# Shaping a nanobody to a Triticeae COX assembly protein

A histidine sits on one helix of the target, a COX assembly mitochondrial protein from Triticeae, with a phenylalanine and a glutamine as neighbors. Its ring can both stack against other rings and form hydrogen bonds. Each structure and each change in binding described here came from computation, not measurement.

Target sequence: MHPHLTLHRHPMCAEIIEEFQKCHVDHPIKKFFGECTDLKIKLDRCFRQEKAVKRKANFEESKKFKERLQAYKKEMAEKENES

Starting nanobody: QVQLVESGGGLVQAGGSLRLSCAVSGRIFRVFGLGWFRQAPGKEREFVATITAATGRTLYADSVKGRFTISRDTAKNMVFLQMNSLKIEDTALYYCAVEAIVYLNDYGDAEVGEYWGQGTQVTVSS

The predicted pose of the binder on its target:
């Protein structure tokens, strides 16, 4: 059984995915897979951009977590000194 | 990764029939097209048949039109090639291929590519 594939996991690239699918329907390939090359290139770029956005978001969340941890450690050290 | 495994090849007399099967497995997000290609000794690989995943639209090489039929079982993730009225000229290594978006990891990173099987030999004797 083939896993269900949804556009929910790639909302940033959903339009390009649908355009690429439509191009395959509209341009039957006589010789090889390779019709629709411009859309394939756009899709490759989109997946690379999606990955970069996710990495930036992960970096910012990691940075916020480290800042909160440092603040917590400082607060605990100050409480220990006061007692 | 994506894997394609062909089966159903063998030795058959001219005028006979064979049915090739291709099982497609792996982390696939979207299949766009599936096809069969062949390569005879000393010749370049050539297109045989293709089927679009979205609509089931088919296209055939002129040399096989009317004799070969491509079909797909979406539930089993398989593609087939029914080969009738086989000729000696049909002797070749037959490859299954797919163009798809696949997952690279569990975090949803994806790529688009063309993926090929290792081939199944079809030999037509007189």
């Amino acid at each position: 059984m083939h896993p269900h594939l949804t556009l929910h996991r790639h909302p940033m690239c959903a339009e390009i995915i649908e355009e690429f699918q439509k191009c395959h329907v509209d341009h039957p390939i006589k010789k090889f897979f390779g019709e629709c090359t411009d859309l394939k290139i756009k899709l490759d770029r989109c997946f690379r951009q999606e990955k970069a956005v996710k990495r930036k978001a992960n970096f910012e969340e990691s940075k916020k977590f480290k800042e909160r941890l440092q603040a917590y450690k400082k607060e605990m050290a100050e409480k220990e000194n006061e007692s | 990764q994506v894997q394609l495994v062909e089966s159903g090849g063998g030795l058959v007399q001219a005028g006979g029939s064979l049915r090739l099967s291709c099982a497609v497995s792996g982390r696939i997000f979207r299949v766009f097209g599936l096809g069969w290609f062949r390569q005879a000794p000393g010749k370049e690989r050539e297109f045989v048949a293709t089927i679009t995943a979205a609509t089931g639209r088919t296209l055939y090489a002129d040399s096989v039109k009317g004799r070969f039929t491509i079909s797909r079982d979406t539930a089993k993730n398989m593609v087939f090639l029914q080969m009738n009225s086989l000729k000696i000229e049909d002797t070749a290594l037959y490859y299954c291929a797919v163009e798809a978006i696949v997952y690279l990891n569990d975090y949803g990173d994806a790529e688009v590519g063309e993926y090929w099987g290792q081939g199944t030999q079809v030999t037509v004797s007189s």

Numbering is sequential along each chain and follows no antibody scheme. The histidine is the target's His24, and all three binder loops, CDR1 to CDR3, met the surface around it. A script chose the replacements, always in the binder, and each trial was compared with the current lead.

## Trial 1: F32Y, T55Y and Y107E

The binder's Phe32, in CDR1, lay against the target's Ile17, Phe20, Gln21 and His24. Its Thr55, in CDR2, touched target Val25, and the backbone of Tyr107, in CDR3, hydrogen-bonded to target Lys54. Together, the replacements worsened predicted binding and were dropped. The variant could not be placed reliably, leaving the cause open.

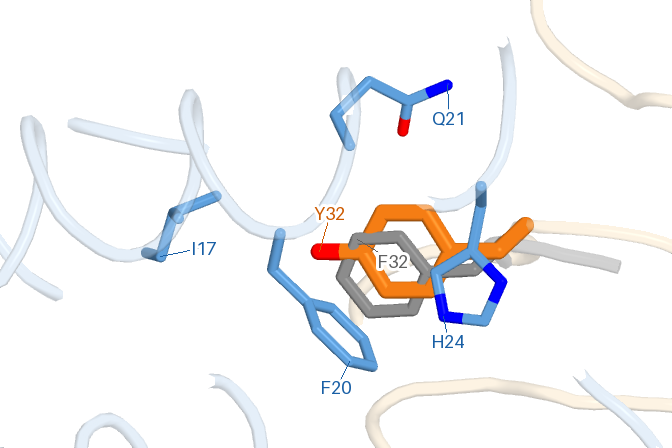
F32Y beside target Ile17, Phe20, Gln21 and His24, with the old side chain gray, the new one orange and target residues blue. Dashes in these pictures mark polar contacts in a single prediction; the text goes by what most predictions agree on, which may be fewer bonds.

## Trial 2: G33W

Gly33, in CDR1, only grazed the target's His24. Versus the current lead, G33W was predicted to be the stronger binder, and it took over. The tryptophan rested against His24, probably filling space that glycine left empty. That apparently outweighed losses elsewhere, including binder Arg57's hydrogen bond to the target's Val25 backbone.

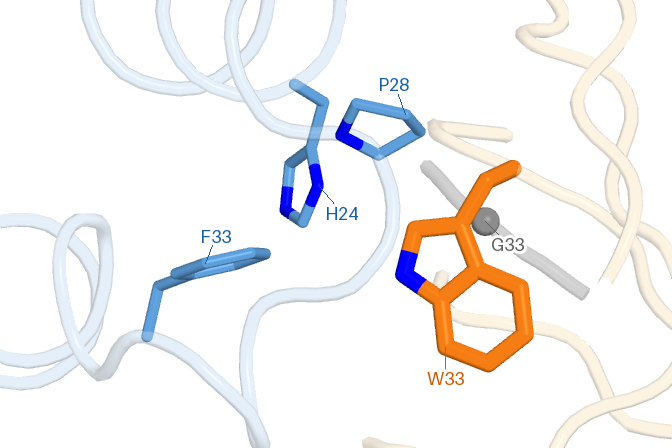
G33W with target His24, Pro28 and Phe33.

## Trial 3: T52V and Y107E

Thr52, in CDR2, touched target Val25, while Tyr107 held target Lys54 through its backbone. Computed binding went up, and both replacements were kept. Val52 reached target Pro28 as well as Val25, a sensible match of nonpolar surfaces. Glu107 kept the backbone bond and added a salt bridge to target Arg55. Either could explain the gain.

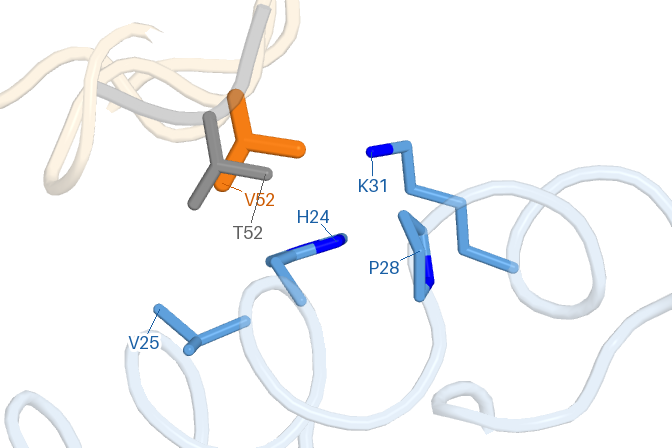
T52V with target His24, Val25, Pro28 and Lys31.

## Trial 4: F32V and N105K

The binder's Phe32 sat against target Phe20, Gln21 and His24, whereas Asn105, in CDR3, scarcely met target Arg55. Modeling suggested that the variant lost much of its affinity, and it was discarded. No dependable complex emerged. Valine may have been too small to stand in for the ring, though a lysine near Arg55 could also have been repelled.

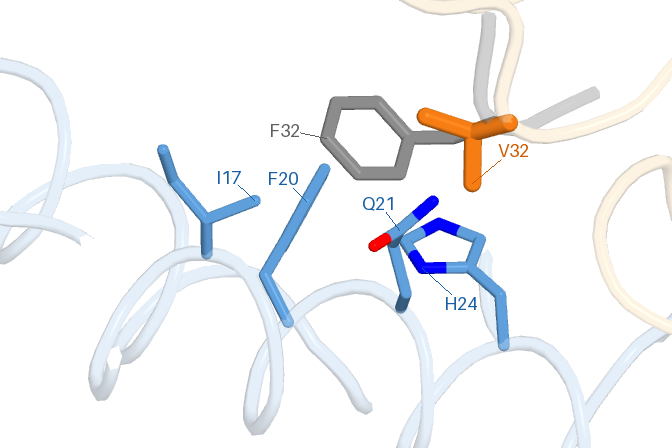
F32V with target Ile17, Phe20, Gln21 and His24.

## Trial 5: R30D

Arg30, in CDR1, formed a salt bridge with target Glu18 and a hydrogen bond with Gln21. Despite the charge reversal, predicted binding held, and the lead stayed. Asp30 hydrogen-bonded to target His4 instead, while a few contacts shifted elsewhere. The new partner may have made up for the old ones.

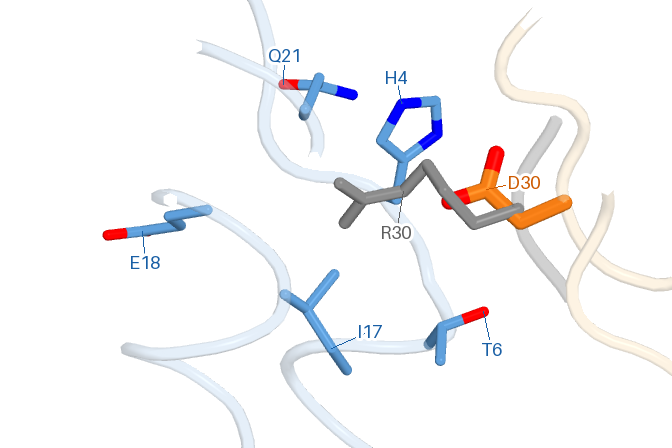
R30D with target His4, Thr6, Ile17, Glu18 and Gln21.

## Trial 6: F32V, A54S and E99M

Binder Phe32 covered target Phe20, Gln21 and His24, and Ala54, in CDR2, touched Gln21. Glu99, in CDR3, lay against target Phe20, hydrogen-bonded to His24 and paired with Lys40. This variant was probably a far weaker binder than the lead, and was set aside. Its position on the target was uncertain. Losing a ring and a salt bridge together was plausibly costly, but neither loss was isolated.

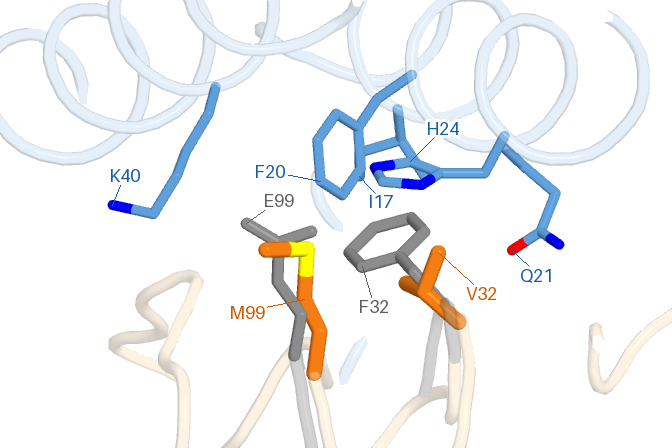
F32V and E99M with target Ile17, Phe20, Gln21, His24 and Lys40.

## Trial 7: V112G

Val112, in CDR3, nestled against the target's Lys40, Leu43 and Asp44. Predicted binding fell sharply, so valine stayed. The glycine variant had no trustworthy placement. Removing the side chain probably left a gap against the target helix and may have loosened the loop.

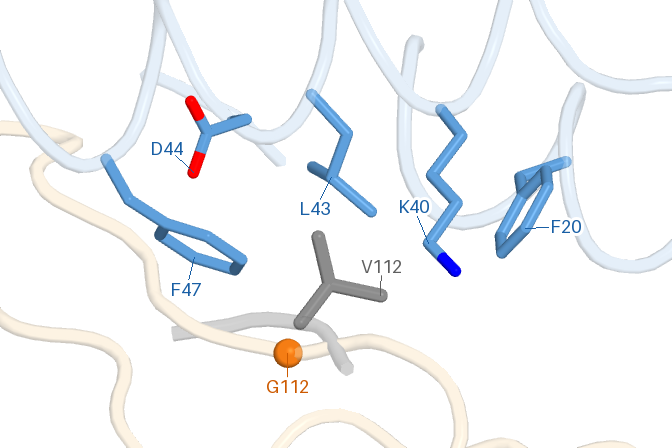
V112G, overlaid on the earlier design's pose, with target Phe20, Lys40, Leu43, Asp44 and Phe47.

## Trial 8: E114T

Glu114, in CDR3, made a salt bridge with target Lys40. Modeling suggested that E114T gained affinity, making it the new lead. Threonine hydrogen-bonded to the same lysine. With binder Glu99 already pairing with Lys40, a short, neutral partner may have suited it better than another flexible acid.

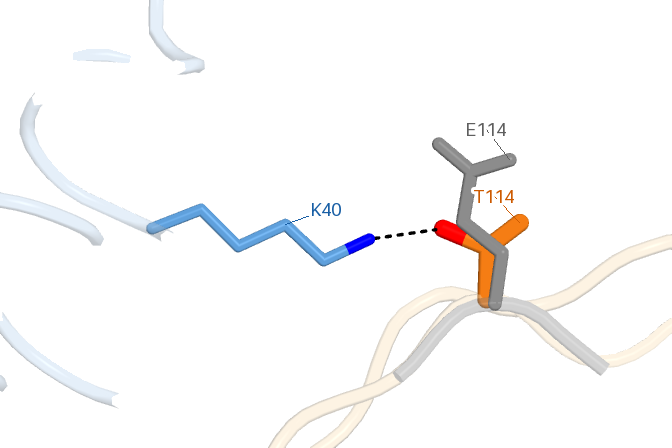
E114T with target Lys40.

## Trial 9: L59F

Leu59, in CDR2, leaned on the target's Pro28 and Ile29. The replacement left predicted binding about level and was not adopted. Phenylalanine touched the same residues, suggesting that either hydrophobic side chain covered this patch adequately.

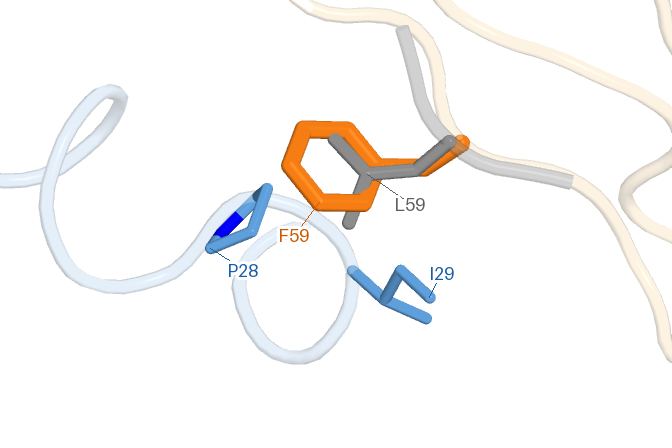
L59F with target Pro28 and Ile29.

## Trial 10: L104T

Leu104, in CDR3, had no lasting contact with the target. L104T was expected to bind about as well as the lead, which remained in place. Threonine found no regular partner either, so the change in polarity probably had little to act on.

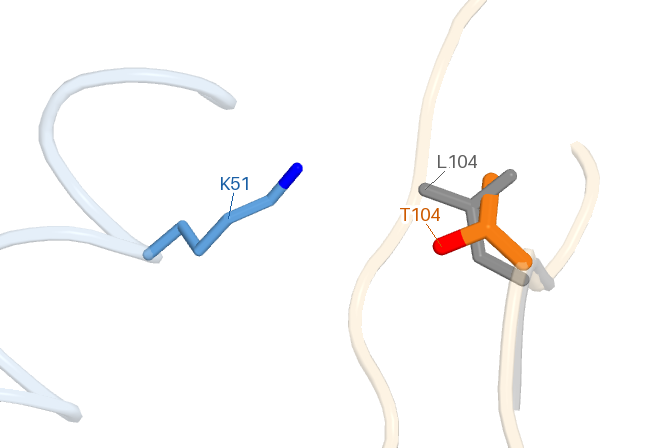
L104T with target Lys51.

## Trial 11: W33N, D109E and T114V

Binder Trp33 by now touched the target's His24, Lys31 and Phe32. Asp109, in CDR3, lay against target Lys51 and formed salt bridges with Lys54 and Arg55, while Thr114 hydrogen-bonded to Lys40. Computed binding dropped steeply, and the set was rejected.

Asn33 hydrogen-bonded to His24 but lost Lys31 and Phe32. Glu109 moved its charge pairing to Lys51, and Val114, lacking a hydroxyl, touched target Phe33 instead of Lys40. Any of these trades could have hurt.

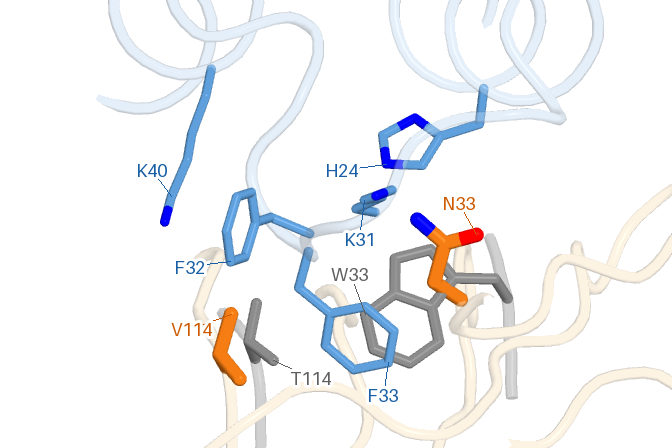
W33N and T114V with target His24, Lys31, Phe32, Phe33 and Lys40.

## Trial 12: T50P, L59F and E111Y

In CDR2, Thr50 touched the target's Phe32, and Leu59 its Pro28 and Ile29. Glu111, in CDR3, only brushed the target's Phe47. Modeling indicated a gain in affinity, and all three replacements entered the lead.

Each new residue kept its predecessor's partners, and binder Val112 additionally reached target Phe47, so the contacts explained little. Since L59F alone had been neutral, the benefit probably involved Pro50, Tyr111 or the combination, perhaps through loop shape.

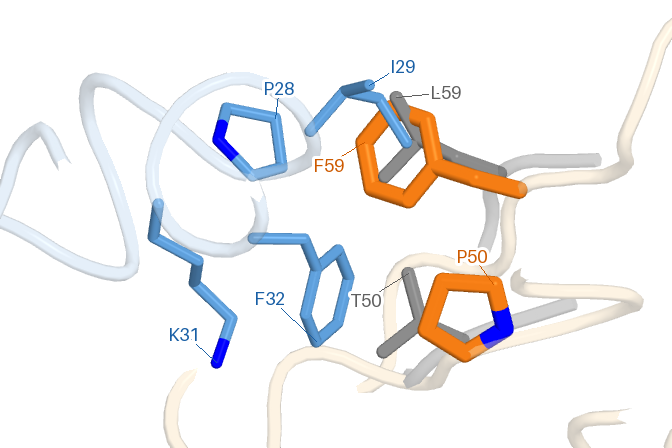
L59F and T50P with target Pro28, Ile29, Lys31 and Phe32.

## Trial 13: E99L, Y103N and G108R

All three sites lay in CDR3. Glu99 linked the target's His24 and Lys40, Tyr103 rested on and hydrogen-bonded to target His10, and Gly108's backbone bonded to target Lys54. Predicted binding worsened greatly, and the lead stood.

Leu99 touched Phe20 and His24 but could make neither polar link. Asn103 kept the hydrogen bond without the ring's packing. Arg108 lost the backbone bond and brought positive charge toward Lys54, which also lost its salt bridge to binder Asp109. The blame could not be divided.

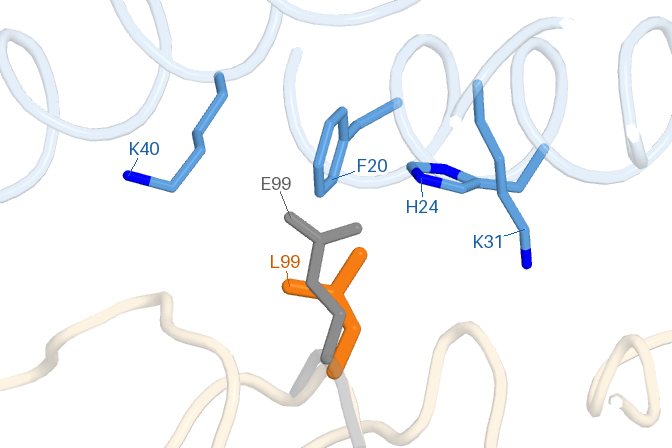
E99L with target Phe20, His24, Lys31 and Lys40.

## Trial 14: F29N, F32S and E107W

In CDR1, Phe29 spread across target Leu5, Thr6, Arg9 and His10, and Phe32 across target Phe20, Gln21 and His24. Glu107's backbone held target Lys54. The variant was predicted to bind far more weakly and went no further. No credible arrangement was found. Exchanging two rings for small polar groups probably removed much buried surface, though Trp107 may have contributed.

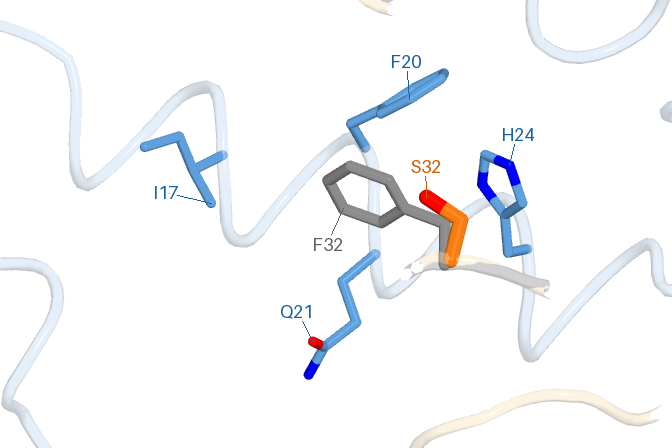
F32S, overlaid on the earlier design's pose, with target Ile17, Phe20, Gln21 and His24.

## Trial 15: T114I

Thr114 offered its hydroxyl to target Lys40. Computed binding went down, and threonine was retained. Isoleucine hardly reached the lysine, and some CDR1 contacts with target Leu5, Thr6 and Arg9 disappeared too. Together with the glutamate and valine results, this suggested a preference for a small polar side chain here.

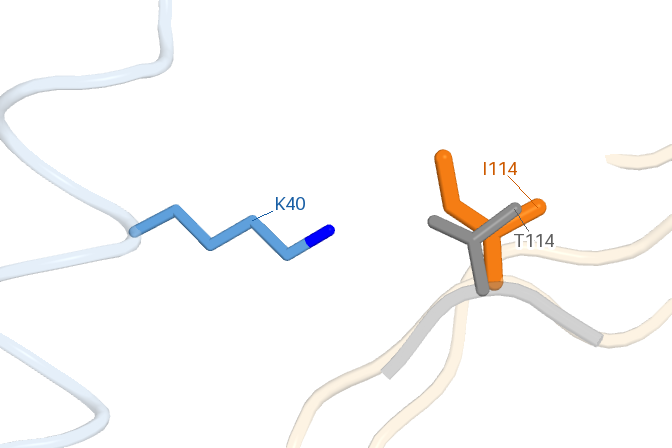
T114I with target Lys40.

## Trial 16: R30K

Arg30 hydrogen-bonded to target Thr6 and Gln21 and paired with Glu18. Modeling suggested that R30K retained its affinity, leaving the lead unchanged. Lysine kept the Gln21 bond and lay along target Ile17, without the salt bridge. As with aspartate, this position seemed able to swap partners at little cost.

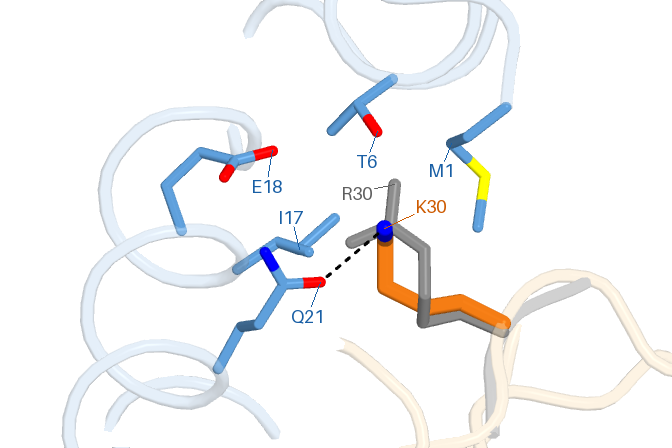
R30K with target Met1, Thr6, Ile17, Glu18 and Gln21.

## Trial 17: I101Y

Ile101, in CDR3, sat against the target's Ile17 and Phe47. Predicted binding suffered heavily, and the replacement was dropped. Tyrosine touched the same residues, and nearby contacts even grew, but binder Phe29 lost target Leu5, Arg9 and His10. The larger ring may have pushed that part of the target away from CDR1.

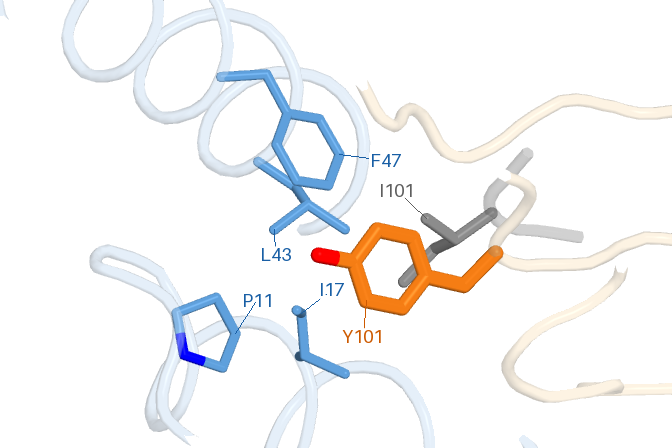
I101Y with target Pro11, Ile17, Leu43 and Phe47.

## Trial 18: F32Y and G108D

Binder Phe32 faced target Phe20, Gln21 and His24, and Gly108's backbone bonded to target Lys54. The variant was probably as good a binder as the lead, which it did not displace.

Tyr32 kept the ring contacts and added a hydrogen bond to the target's Ile17 backbone. Asp108 lost the Lys54 bond, and binder Trp33 slipped off His24, so gains and losses may have cancelled. With Tyr32 tolerated here and Glu107 in trial 3, T55Y became the likeliest cause of trial 1's result, although the backgrounds differed.

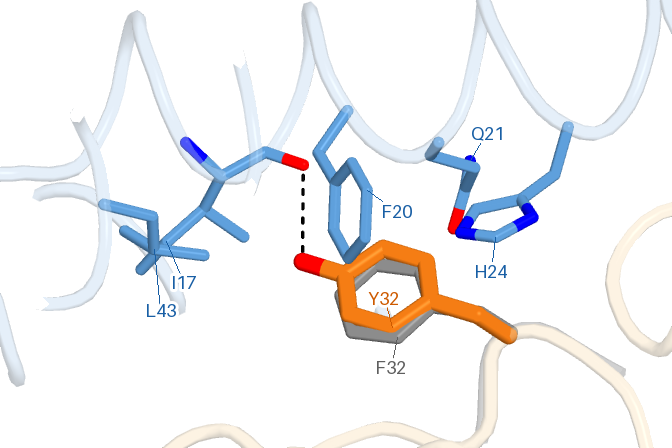
F32Y with target Ile17, Phe20, Gln21, His24 and Leu43.

## Trial 19: F32Q, E99W and I101D

Binder Phe32 and Glu99 both met target Phe20 and His24, with Glu99 also holding Lys40. Ile101 touched target Ile17 and Phe47. Computed binding went far down, and the lead was kept. The variant could not be positioned with confidence. It had lost a ring and a salt bridge and placed a charge at a hydrophobic site, each a plausible cause.

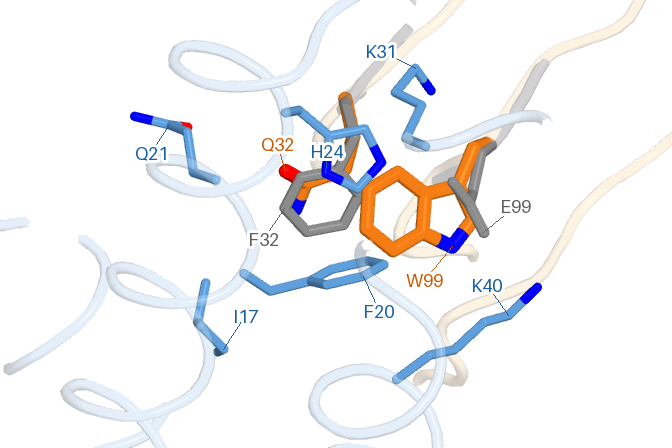
E99W and F32Q, overlaid on the earlier design's pose, with target Ile17, Phe20, Gln21, His24, Lys31 and Lys40.

## The final design

The best design came from trial 12 and carried G33W, T50P, T52V, L59F, Y107E, E111Y and E114T. It was predicted to bind far better than the starting nanobody, with a confidently modeled interface.

Final sequence: QVQLVESGGGLVQAGGSLRLSCAVSGRIFRVFWLGWFRQAPGKEREFVAPIVAATGRTFYADSVKGRFTISRDTAKNMVFLQMNSLKIEDTALYYCAVEAIVYLNDEGDAYVGTYWGQGTQVTVSS

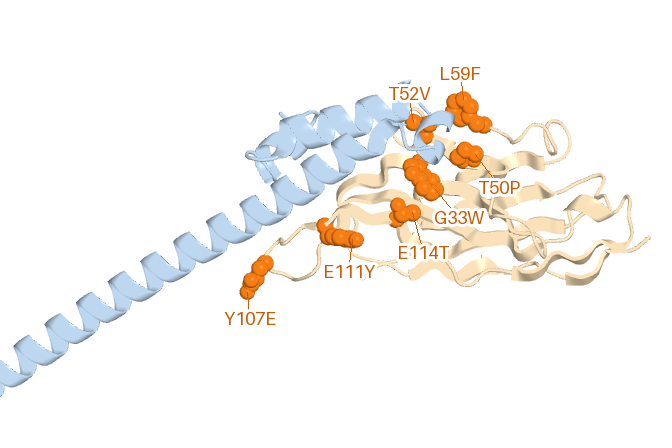
The final complex, with the target pale blue, the binder pale orange and side chains that differ from the start as orange spheres.

## What this target wants

The predictions favored aromatic cover around the target's His24: tryptophan at binder position 33, and phenylalanine or possibly tyrosine at 32. Every variant without a ring at 32 fared far worse, although each carried other replacements. Binder Phe29 and Tyr103 extended that cover toward target His10, while nonpolar residues at 52 and 59 suited target Val25, Pro28 and Ile29.

In CDR3, the models favored compact hydrophobic side chains, with isoleucine at 101 and valine at 112. Target Lys40 was best served by glutamate at 99, never replaced alone, and threonine at 114. Backbone bonds from 107 and 108, along with Asp109, held target Lys54. Binder positions 30 and 104 tolerated the replacements tried.

The clearest things to avoid, by these predictions, were a bulky ring at 101, glycine at 112 and a hydrophobic side chain at 114.